# Side-chain swaps in a nanobody against molybdopterin-guanine dinucleotide biosynthesis protein B

The target is molybdopterin-guanine dinucleotide biosynthesis protein B from Gemmatimonadota, possibly a single domain of it.

Target sequence: MPASEMPPVLSIVGKKNSGKTTLLVALCAELGRRGYRVATVKHGHHAFEIDQPGRDSWRHFHEGGARAVLMVSAGKVALMRRFDTEPDPESLILQHYAGGEYDLVLIEGYKRGPFPKVEVFRRSQQERPVHDPGDAAAAALFLAIVTDDPALEAACEVIPLDPGDAAGSHVQRLAAMVEERILSGSGHAA

Starting nanobody, numbered sequentially along the chain: QVQLQESGGGLVQAGGSLRLSCAASGNINDGFFPGWYRQAPGKEREFVAGIIGSGTIYADSVKGRFTISRDNAKNTVYLQMNSLKPEDTAVYYCAALDLGIHKRYWGQGTQVTVSS

Structure prediction before any mutation:
């Protein structure tokens, strides 16, 4: 019932195909297993389609030009809405995820936002991480870099990514870090 | 660390108005979620209003009567309180949540008393 509190937020950032989605999904599942209620945001600038072409709701939106479509079914709700000015993730989280229902929000992307960040960095995919020690203010928001490069030097914690580790020790370590650094002030018992 | 100082509290008759101000020692515009809480005698501190990005949020008990706003150039957040009722009597606290570390900073509070 503290219906108006902004939940803690953590961004998962990195280059396309670095493994952001894989890490976010694994972390979400692990925190859920630990008893936390997690909501997510996918932040991007590319067009997307969640609905199926030809379905009634898709036709409302695309053929009819409806400014919004609310689709209700057993167990879930979906809203597609047009906007004239791109809303910021902060306002959307406040609008949709405040109210005590969620213990944590994970954002895929939003690397320039105000939230703490975990980066997924693969040396094979890029020369340098998004984390930049030369930008002290932005660098201070990085909690960790999950990486396949064991020699990476960073101003934050470096967590080795072992793709052969089916148990996901990097996910376990990251979940513990999130509990300690982000969730410890909530008083939540799982 | 951000320091917060409230002002504008006082005694007012029911139906009246007050405007509270919260001056911050530094930036509370980017990377923060500033807001107002209140605590009546013998009660727990409760959320009143908050402002973040382009969005605002209000407790149900004050919606339509209170308006939160901010002046980014002055690092100041305001609470305009209209149609005041005796049940609005409380110490009002400014708060700012640092989104980067998820820690809330508090002001010292300002008393608002609404007489019948």
């Amino acid at each position: 019932m503290p219906a108006s509190e902004m939940p803690p937020v953590l961004s998962i950032v990195g280059k396309k195909n670095s493994g952001k989605t894989t890490l976010l999904v694994a972390l979400c599942a692990e925190l859920g297993r630990r008893g936390y209620r997690v909501a997510t945001v996918k932040h991007g600038h590319h067009a997307f389609e969640i609905d199926q072409p030809g379905r009634d709701s898709w036709r409302h939106f695309h053929e009819g030009g409806a400014r919004a479509v609310l689709m209700v079914s057993a167990g879930k709700v979906a809203l597609m809405r047009r906007f004239d000015t791109e809303p910021d993730p902060e306002s959307l989280i406040l609008q949709h995820y405040a109210g005590g229902e969620y213990d944590l929000v994970l954002i895929e992307g939003y690397k320039r936002g105000p939230f703490p960040k975990v980066e997924v960095f693969r040396r094979s995919q890029q020369e340098r991480p998004v984390h930049d020690p030369g930008d002290a203010a932005a660098a201070a928001l990085f909690l960790a870099i999950v990486t396949d490069d064991p020699a990476l030097e960073a101003a934050c914690e470096v967590i080795p990514l072992d793709p052969g580790d089916a148990a996901g020790s990097h996910v376990q370590r990251l979940a513990a870090m999130v509990e300690e650094r982000i969730l410890s002030g909530s008083g939540h018992a799982a | 660390q951000v320091q917060l100082q409230e002002s504008g509290g006082g005694l007012v008759q029911a139906g009246g108005s007050l405007r509270l101000s919260c001056a911050a020692s530094g930036n509370i515009n980017d990377g923060f979620f500033p807001g107002w809480y209140r605590q009546a005698p013998g009660k727990e501190r409760e959320f009143v209003a908050g402002i973040i990005g382009s969005g605002t949020i209000y407790a149900d008990s004050v919606k339509g009567r209170f308006t939160i706003s901010r002046d980014n150039a002055k690092n100041t957040v305001y609470l305009q309180m209209n149609s005041l009722k005796p049940e609005d009597t409380a110490v009002y606290y400014c708060a700012a949540l640092d989104l980067g570390i998820h820690k809330r900073y508090w002001g010292q509070g300002t008393q608002v008393t609404v007489s019948s």

All structures here are computed, and every change in binding reflects how a model judges the variant's interface, with nothing measured.

## 1. L97V

The swap shortens L97, in the binder's CDR3, to a β-branched valine. The starting design, which is the baseline, has no reliable placement on the target, so the leucine has no known partners.

The variant ranks worse. It also lacks a dependable pose, leaving no contacts to explain the drop.

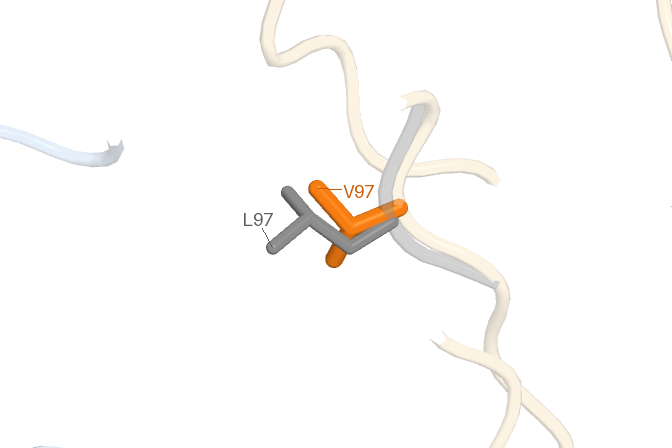
L97V, with the old binder laid onto the new pose and no target residue near enough to draw; close-ups show the old side chain in gray, the new in orange and target residues in blue. In every panel, a dashed line is a polar contact in that particular model; only those that persist from model to model count as bonds in the text.

## 2. L99Y

Also in CDR3, L99 becomes a larger, aromatic tyrosine with a polar tip. What the leucine touches in the baseline is unknown.

This variant underperforms in silico. The model still cannot place the nanobody with confidence, so the cause is unclear.

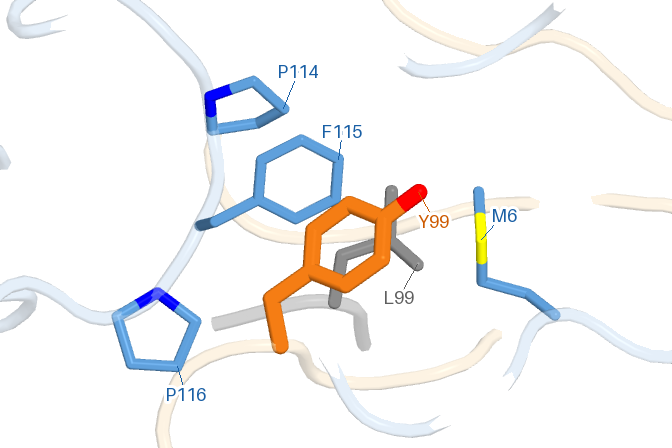
L99Y beside target M6, P114, F115 and P116.

## 3. G31F

In CDR1, a phenyl ring is added at G31, which has no assignable contacts in the baseline.

The swap is predicted to weaken binding, and no settled pose emerges. Glycine allows backbone angles that other residues tolerate poorly, so the cost may lie within the loop.

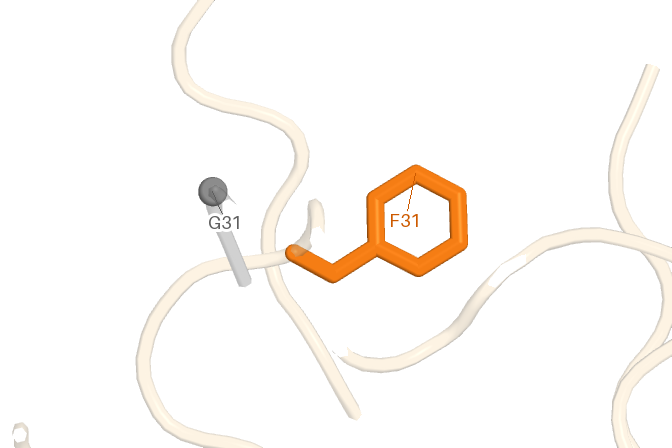
G31F, with the old binder laid onto the new pose and no target residue in range.

## 4. S54D

This swap puts a negative charge in CDR2, in place of the small hydroxyl side chain of S54. The serine has no established partner in the baseline.

By the model, the variant is less likely to bind. Its placement is too uncertain to say whether the charge is responsible.

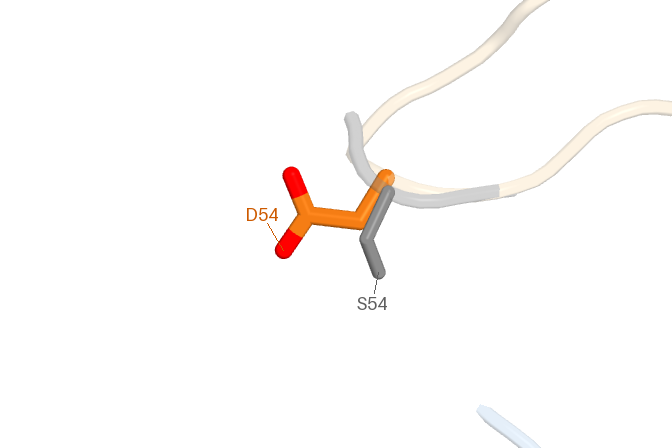
S54D, with the old binder overlaid on the new pose and no target residue close enough to show.

## 5. G53A

The neighbouring CDR2 residue, G53, gains a methyl group. Its contacts in the baseline are likewise undefined.

The addition is predicted to be deleterious. With no trustworthy pose, crowding and lost backbone freedom both remain possible causes.

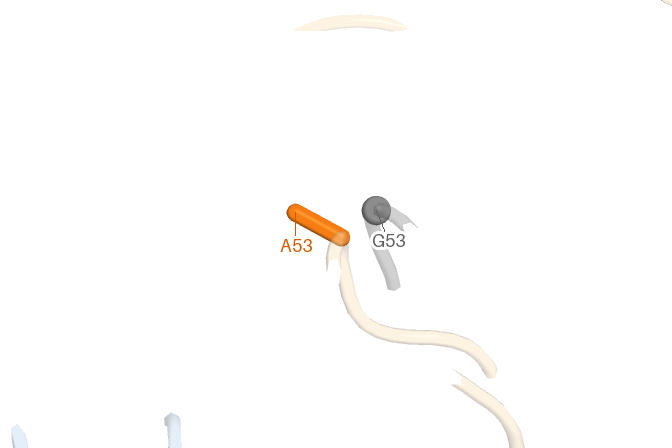
G53A, with the old binder laid onto the new pose and no target residue nearby to draw.

## 6. G31D

G31 in CDR1, still without known partners, now becomes a short, charged aspartate.

The variant ranks below the baseline and remains without a clear pose. Since an acid and an aromatic ring both fare worse here, the loss of glycine itself may be what matters.

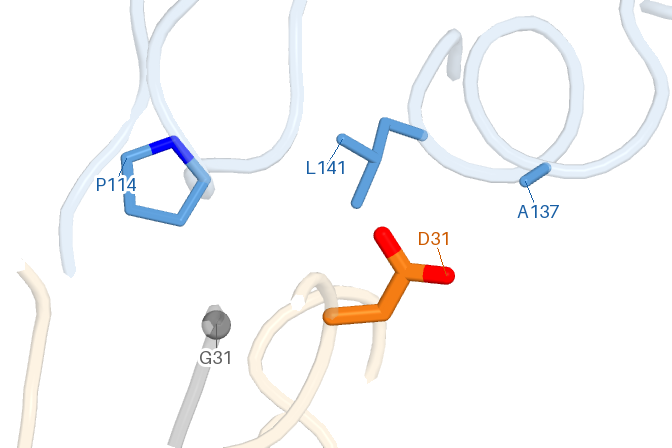
G31D with target P114, A137 and L141.

## 7. I52V

I52 in CDR2 loses one methyl group while staying hydrophobic and β-branched. The isoleucine has no contacts that can be trusted in the baseline.

This variant outperforms the starting design in silico, and a defined pose appears. V52 rests against target M6, in the N-terminal segment, and against E90 and L94 on a helix. Valine plausibly fits among these side chains more easily, although there is no earlier pose to compare. I52V is carried forward as the baseline.

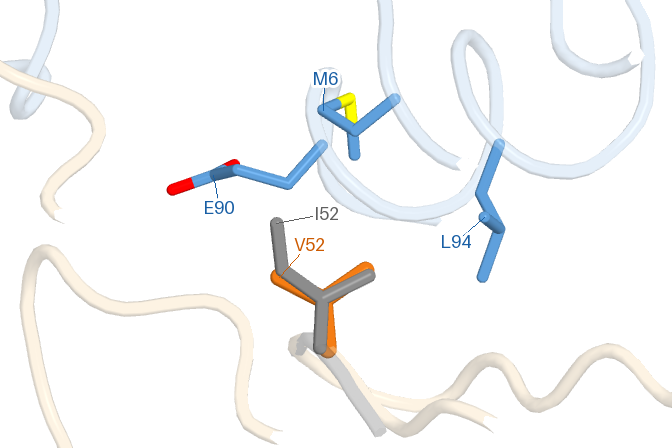
I52V among target M6, E90 and L94.

## 8. H102Y

Tyrosine replaces H102 in CDR3. In the baseline, the histidine hydrogen-bonds to the backbone of target M6 and lies against P7 and P8.

The variant ranks far worse, and the model no longer finds a convincing pose. Histidine's compact ring can pack against prolines while offering a nitrogen to the nearby backbone. Tyrosine is also aromatic, but its polar group sits farther out and probably cannot make the same bond.

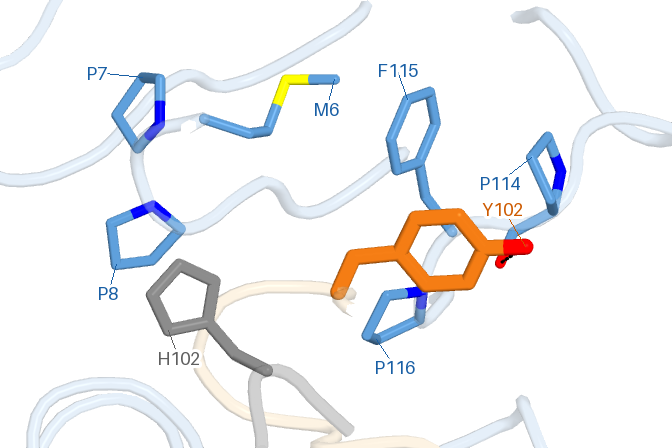
H102Y with target M6, P7, P8, P114, F115 and P116.

## 9. G53L

A bulky leucine goes in at G53 of CDR2, where the baseline glycine only grazes target D88.

The swap is predicted to weaken binding sharply, and the defined pose is lost. The loop may have no room for a side chain here, or may need a shape that glycine allows. Either would fit the alanine result as well.

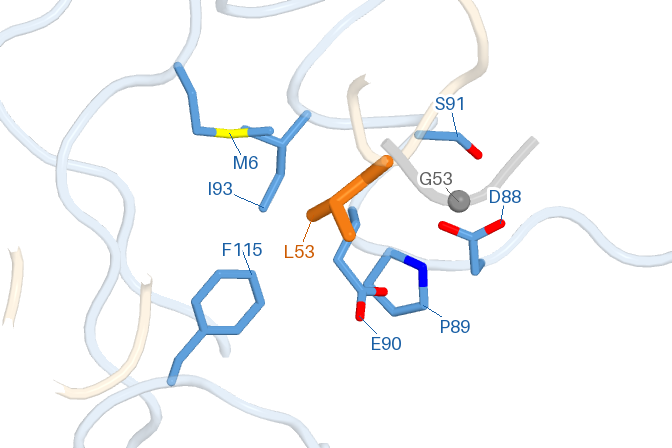
G53L, with the variant laid onto the earlier design's pose, near target M6, D88, P89, E90, S91, I93 and F115.

## 10. G31F

The phenylalanine swap in CDR1 is repeated, now with V52 in place. In this baseline, G31 makes marginal contact with target P114.

By the model, the variant is much less likely to bind, and its placement becomes uncertain. An aromatic ring can stack well on proline, but no such gain appears. As with the earlier swaps at this position, the loop seems to prefer glycine.

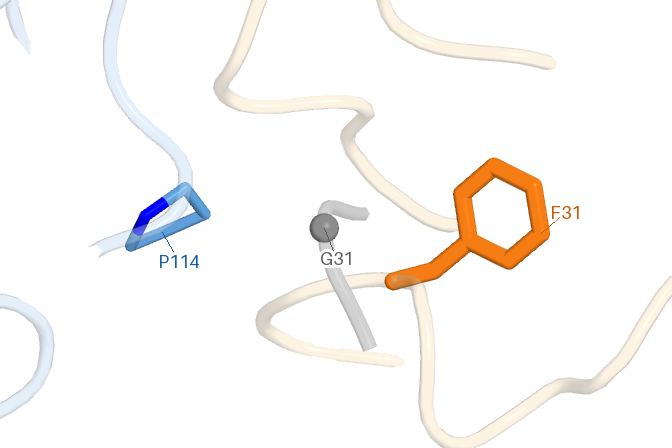
G31F next to target P114.

## 11. I57V

I57 in CDR2, which leans on target L94, is trimmed to valine.

The change is predicted to be neutral. V57 still meets L94, suggesting that isoleucine's extra methyl contributes little. The baseline keeps I57.

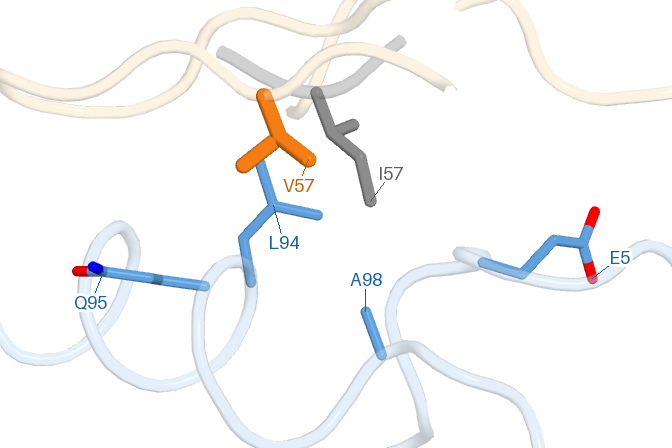
I57V with target E5, L94, Q95 and A98.

## 12. I57L

The same isoleucine, with its contact to target L94, becomes leucine. The size is unchanged, but the branch moves one carbon away from the backbone.

The variant ranks far better. L57 keeps L94 and also packs against target E5, bridging the helix and the N-terminal segment. Leucine's shape likely gives a reach that neither β-branched residue offers. The gain comes even though binder H102 loses its hydrogen bond to the target M6 backbone. I57L joins I52V in the baseline.

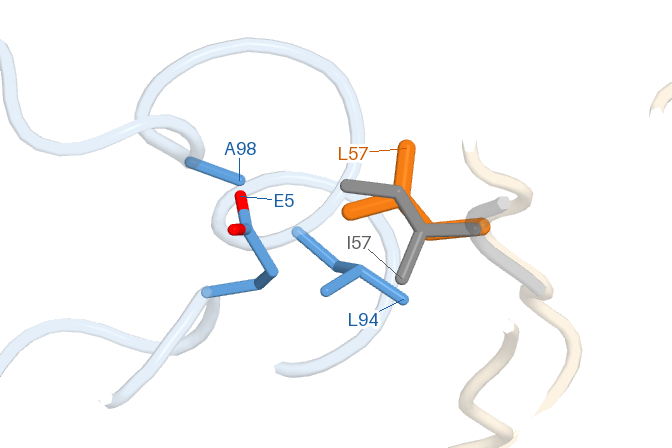
I57L with target E5, L94 and A98.

## 13. G53S

Serine, small and polar, replaces G53 in CDR2. The glycine again just brushes target D88.

This variant underperforms by a wide margin in silico, with no reliable pose. A hydroxyl could in principle bond to D88, but nothing of the kind is established. Alanine, leucine and serine all rank below glycine, which points to space or backbone shape more than polarity.

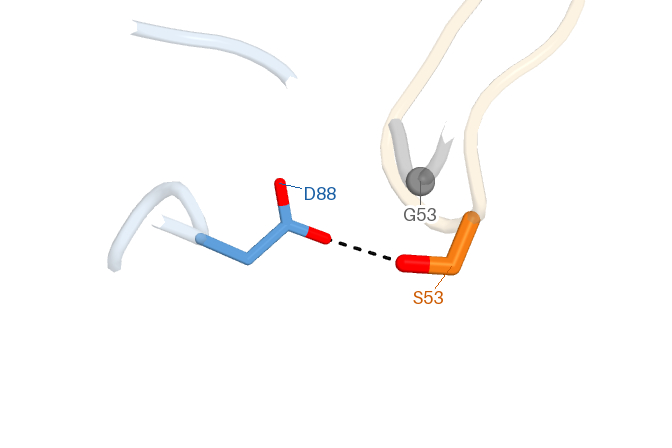
G53S near target D88.

## 14. R104S

The long, positively charged R104 in CDR3 is cut back to serine. The arginine both hydrogen-bonds to target S4 and packs against it.

The swap is predicted to strengthen binding. S104 has no consistent contact with the target, but binder H102 regains its hydrogen bond to the target M6 backbone. Removing the arginine may let the N-terminal segment settle better against CDR3, outweighing the lost bond to S4. R104S is kept, making the baseline I52V/I57L/R104S.

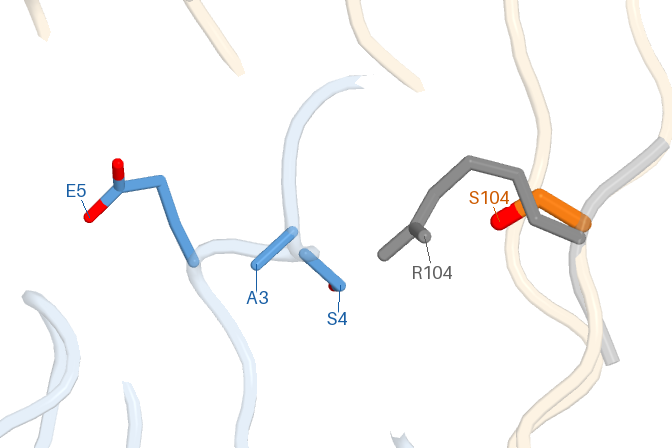
R104S beside target A3, S4 and E5.

## 15. V52I

This swap restores the original isoleucine at position 52 of CDR2. In the current baseline, V52 sits against target E90 and L94.

The reversal is predicted to be deleterious. I52 touches the same two residues, so the contacts alone do not explain the difference. Valine ranks higher in both backgrounds, consistent with a snug site where another methyl is a burden. V52 stays.

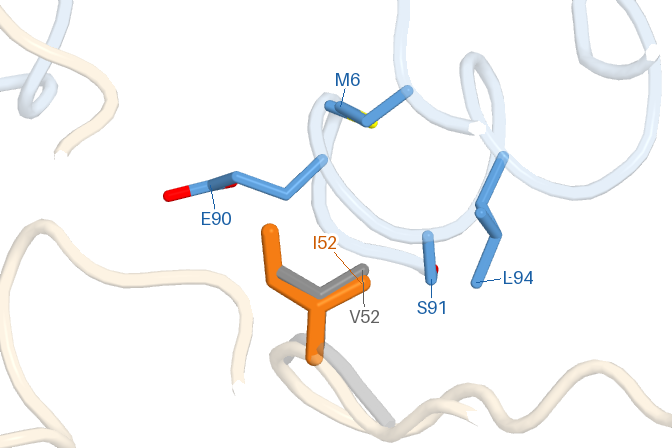
V52I with target M6, E90, S91 and L94.

## 16. H102Y

Tyrosine again replaces H102 in CDR3, this time alongside L57 and S104. The histidine holds its hydrogen bond to the target M6 backbone and its packing against P7 and P8.

The variant ranks far below the baseline. The nanobody adopts a different pose, with Y102 against target R112 and A138. Both tyrosine variants lose the baseline's pose, which suggests that histidine's fit along the N-terminal segment helps hold it. H102 is retained.

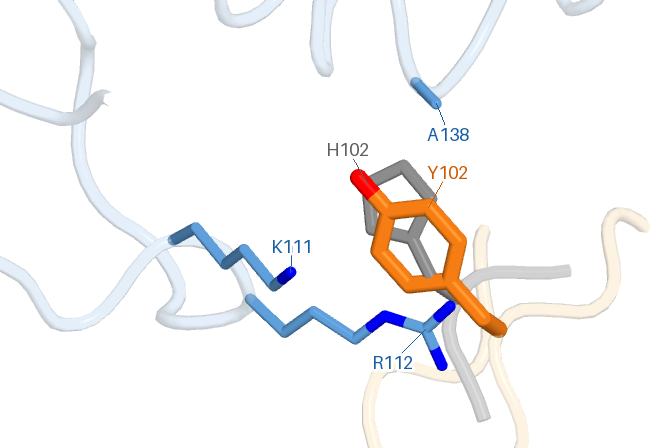
H102Y, with the old binder laid onto the new pose, near target K111, R112 and A138.

## The final design and what the target favors

The best design overall is I52V/I57L/R104S. It ranks far better than the start, and its predicted interface is moderately confident.

Final sequence: QVQLQESGGGLVQAGGSLRLSCAASGNINDGFFPGWYRQAPGKEREFVAGIVGSGTLYADSVKGRFTISRDNAKNTVYLQMNSLKPEDTAVYYCAALDLGIHKSYWGQGTQVTVSS

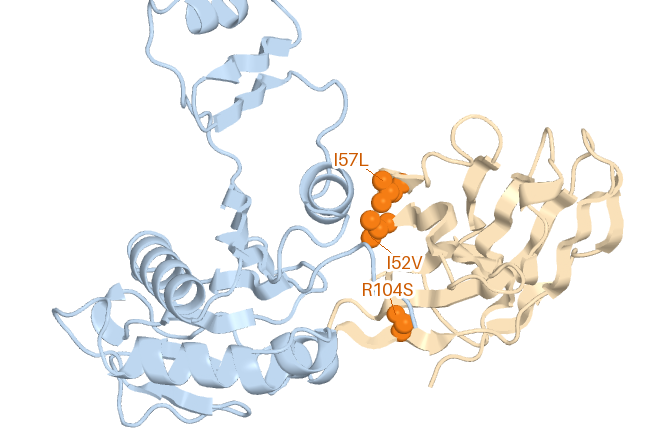
The final complex, with the target in pale blue, the binder in pale orange and the side chains that differ from the start as orange spheres.

The predictions favor a binder that holds the target's N-terminal segment together with the helix bearing E90, S91 and L94. Along that segment, the binder's framework residues Y37, R45 and W106 cover target P2, with the latter two also meeting M1, while binder F47 lies against E5. Target M6 is surrounded by the binder's hydrophobic F33, L97 and L99. F33 also reaches target L94, and L99 reaches target F115. Of these binder positions, only 97 and 99 are varied, and only before a pose is defined, with leucine ranking higher at both.

At the helix, shape appears to matter as much as hydrophobicity. The model prefers a compact valine at binder position 52, against target E90 and L94, and a leucine at 57, spanning target L94 and E5.

The polar contacts come from modestly sized, neutral side chains. Binder H102 bonds to the target M6 backbone while packing against P7 and P8. Binder S54 bonds to target S91 and D88, engaging D88 through a backbone hydrogen bond as well. An aspartate at 54 would be expected to repel D88, though it too is tried only without a defined pose.

The predictions argue against replacing the glycines at binder positions 31 and 53, putting tyrosine at 102, or using isoleucine at 52. At 104 they favor a small serine over arginine, even at the cost of a direct hydrogen bond to the target.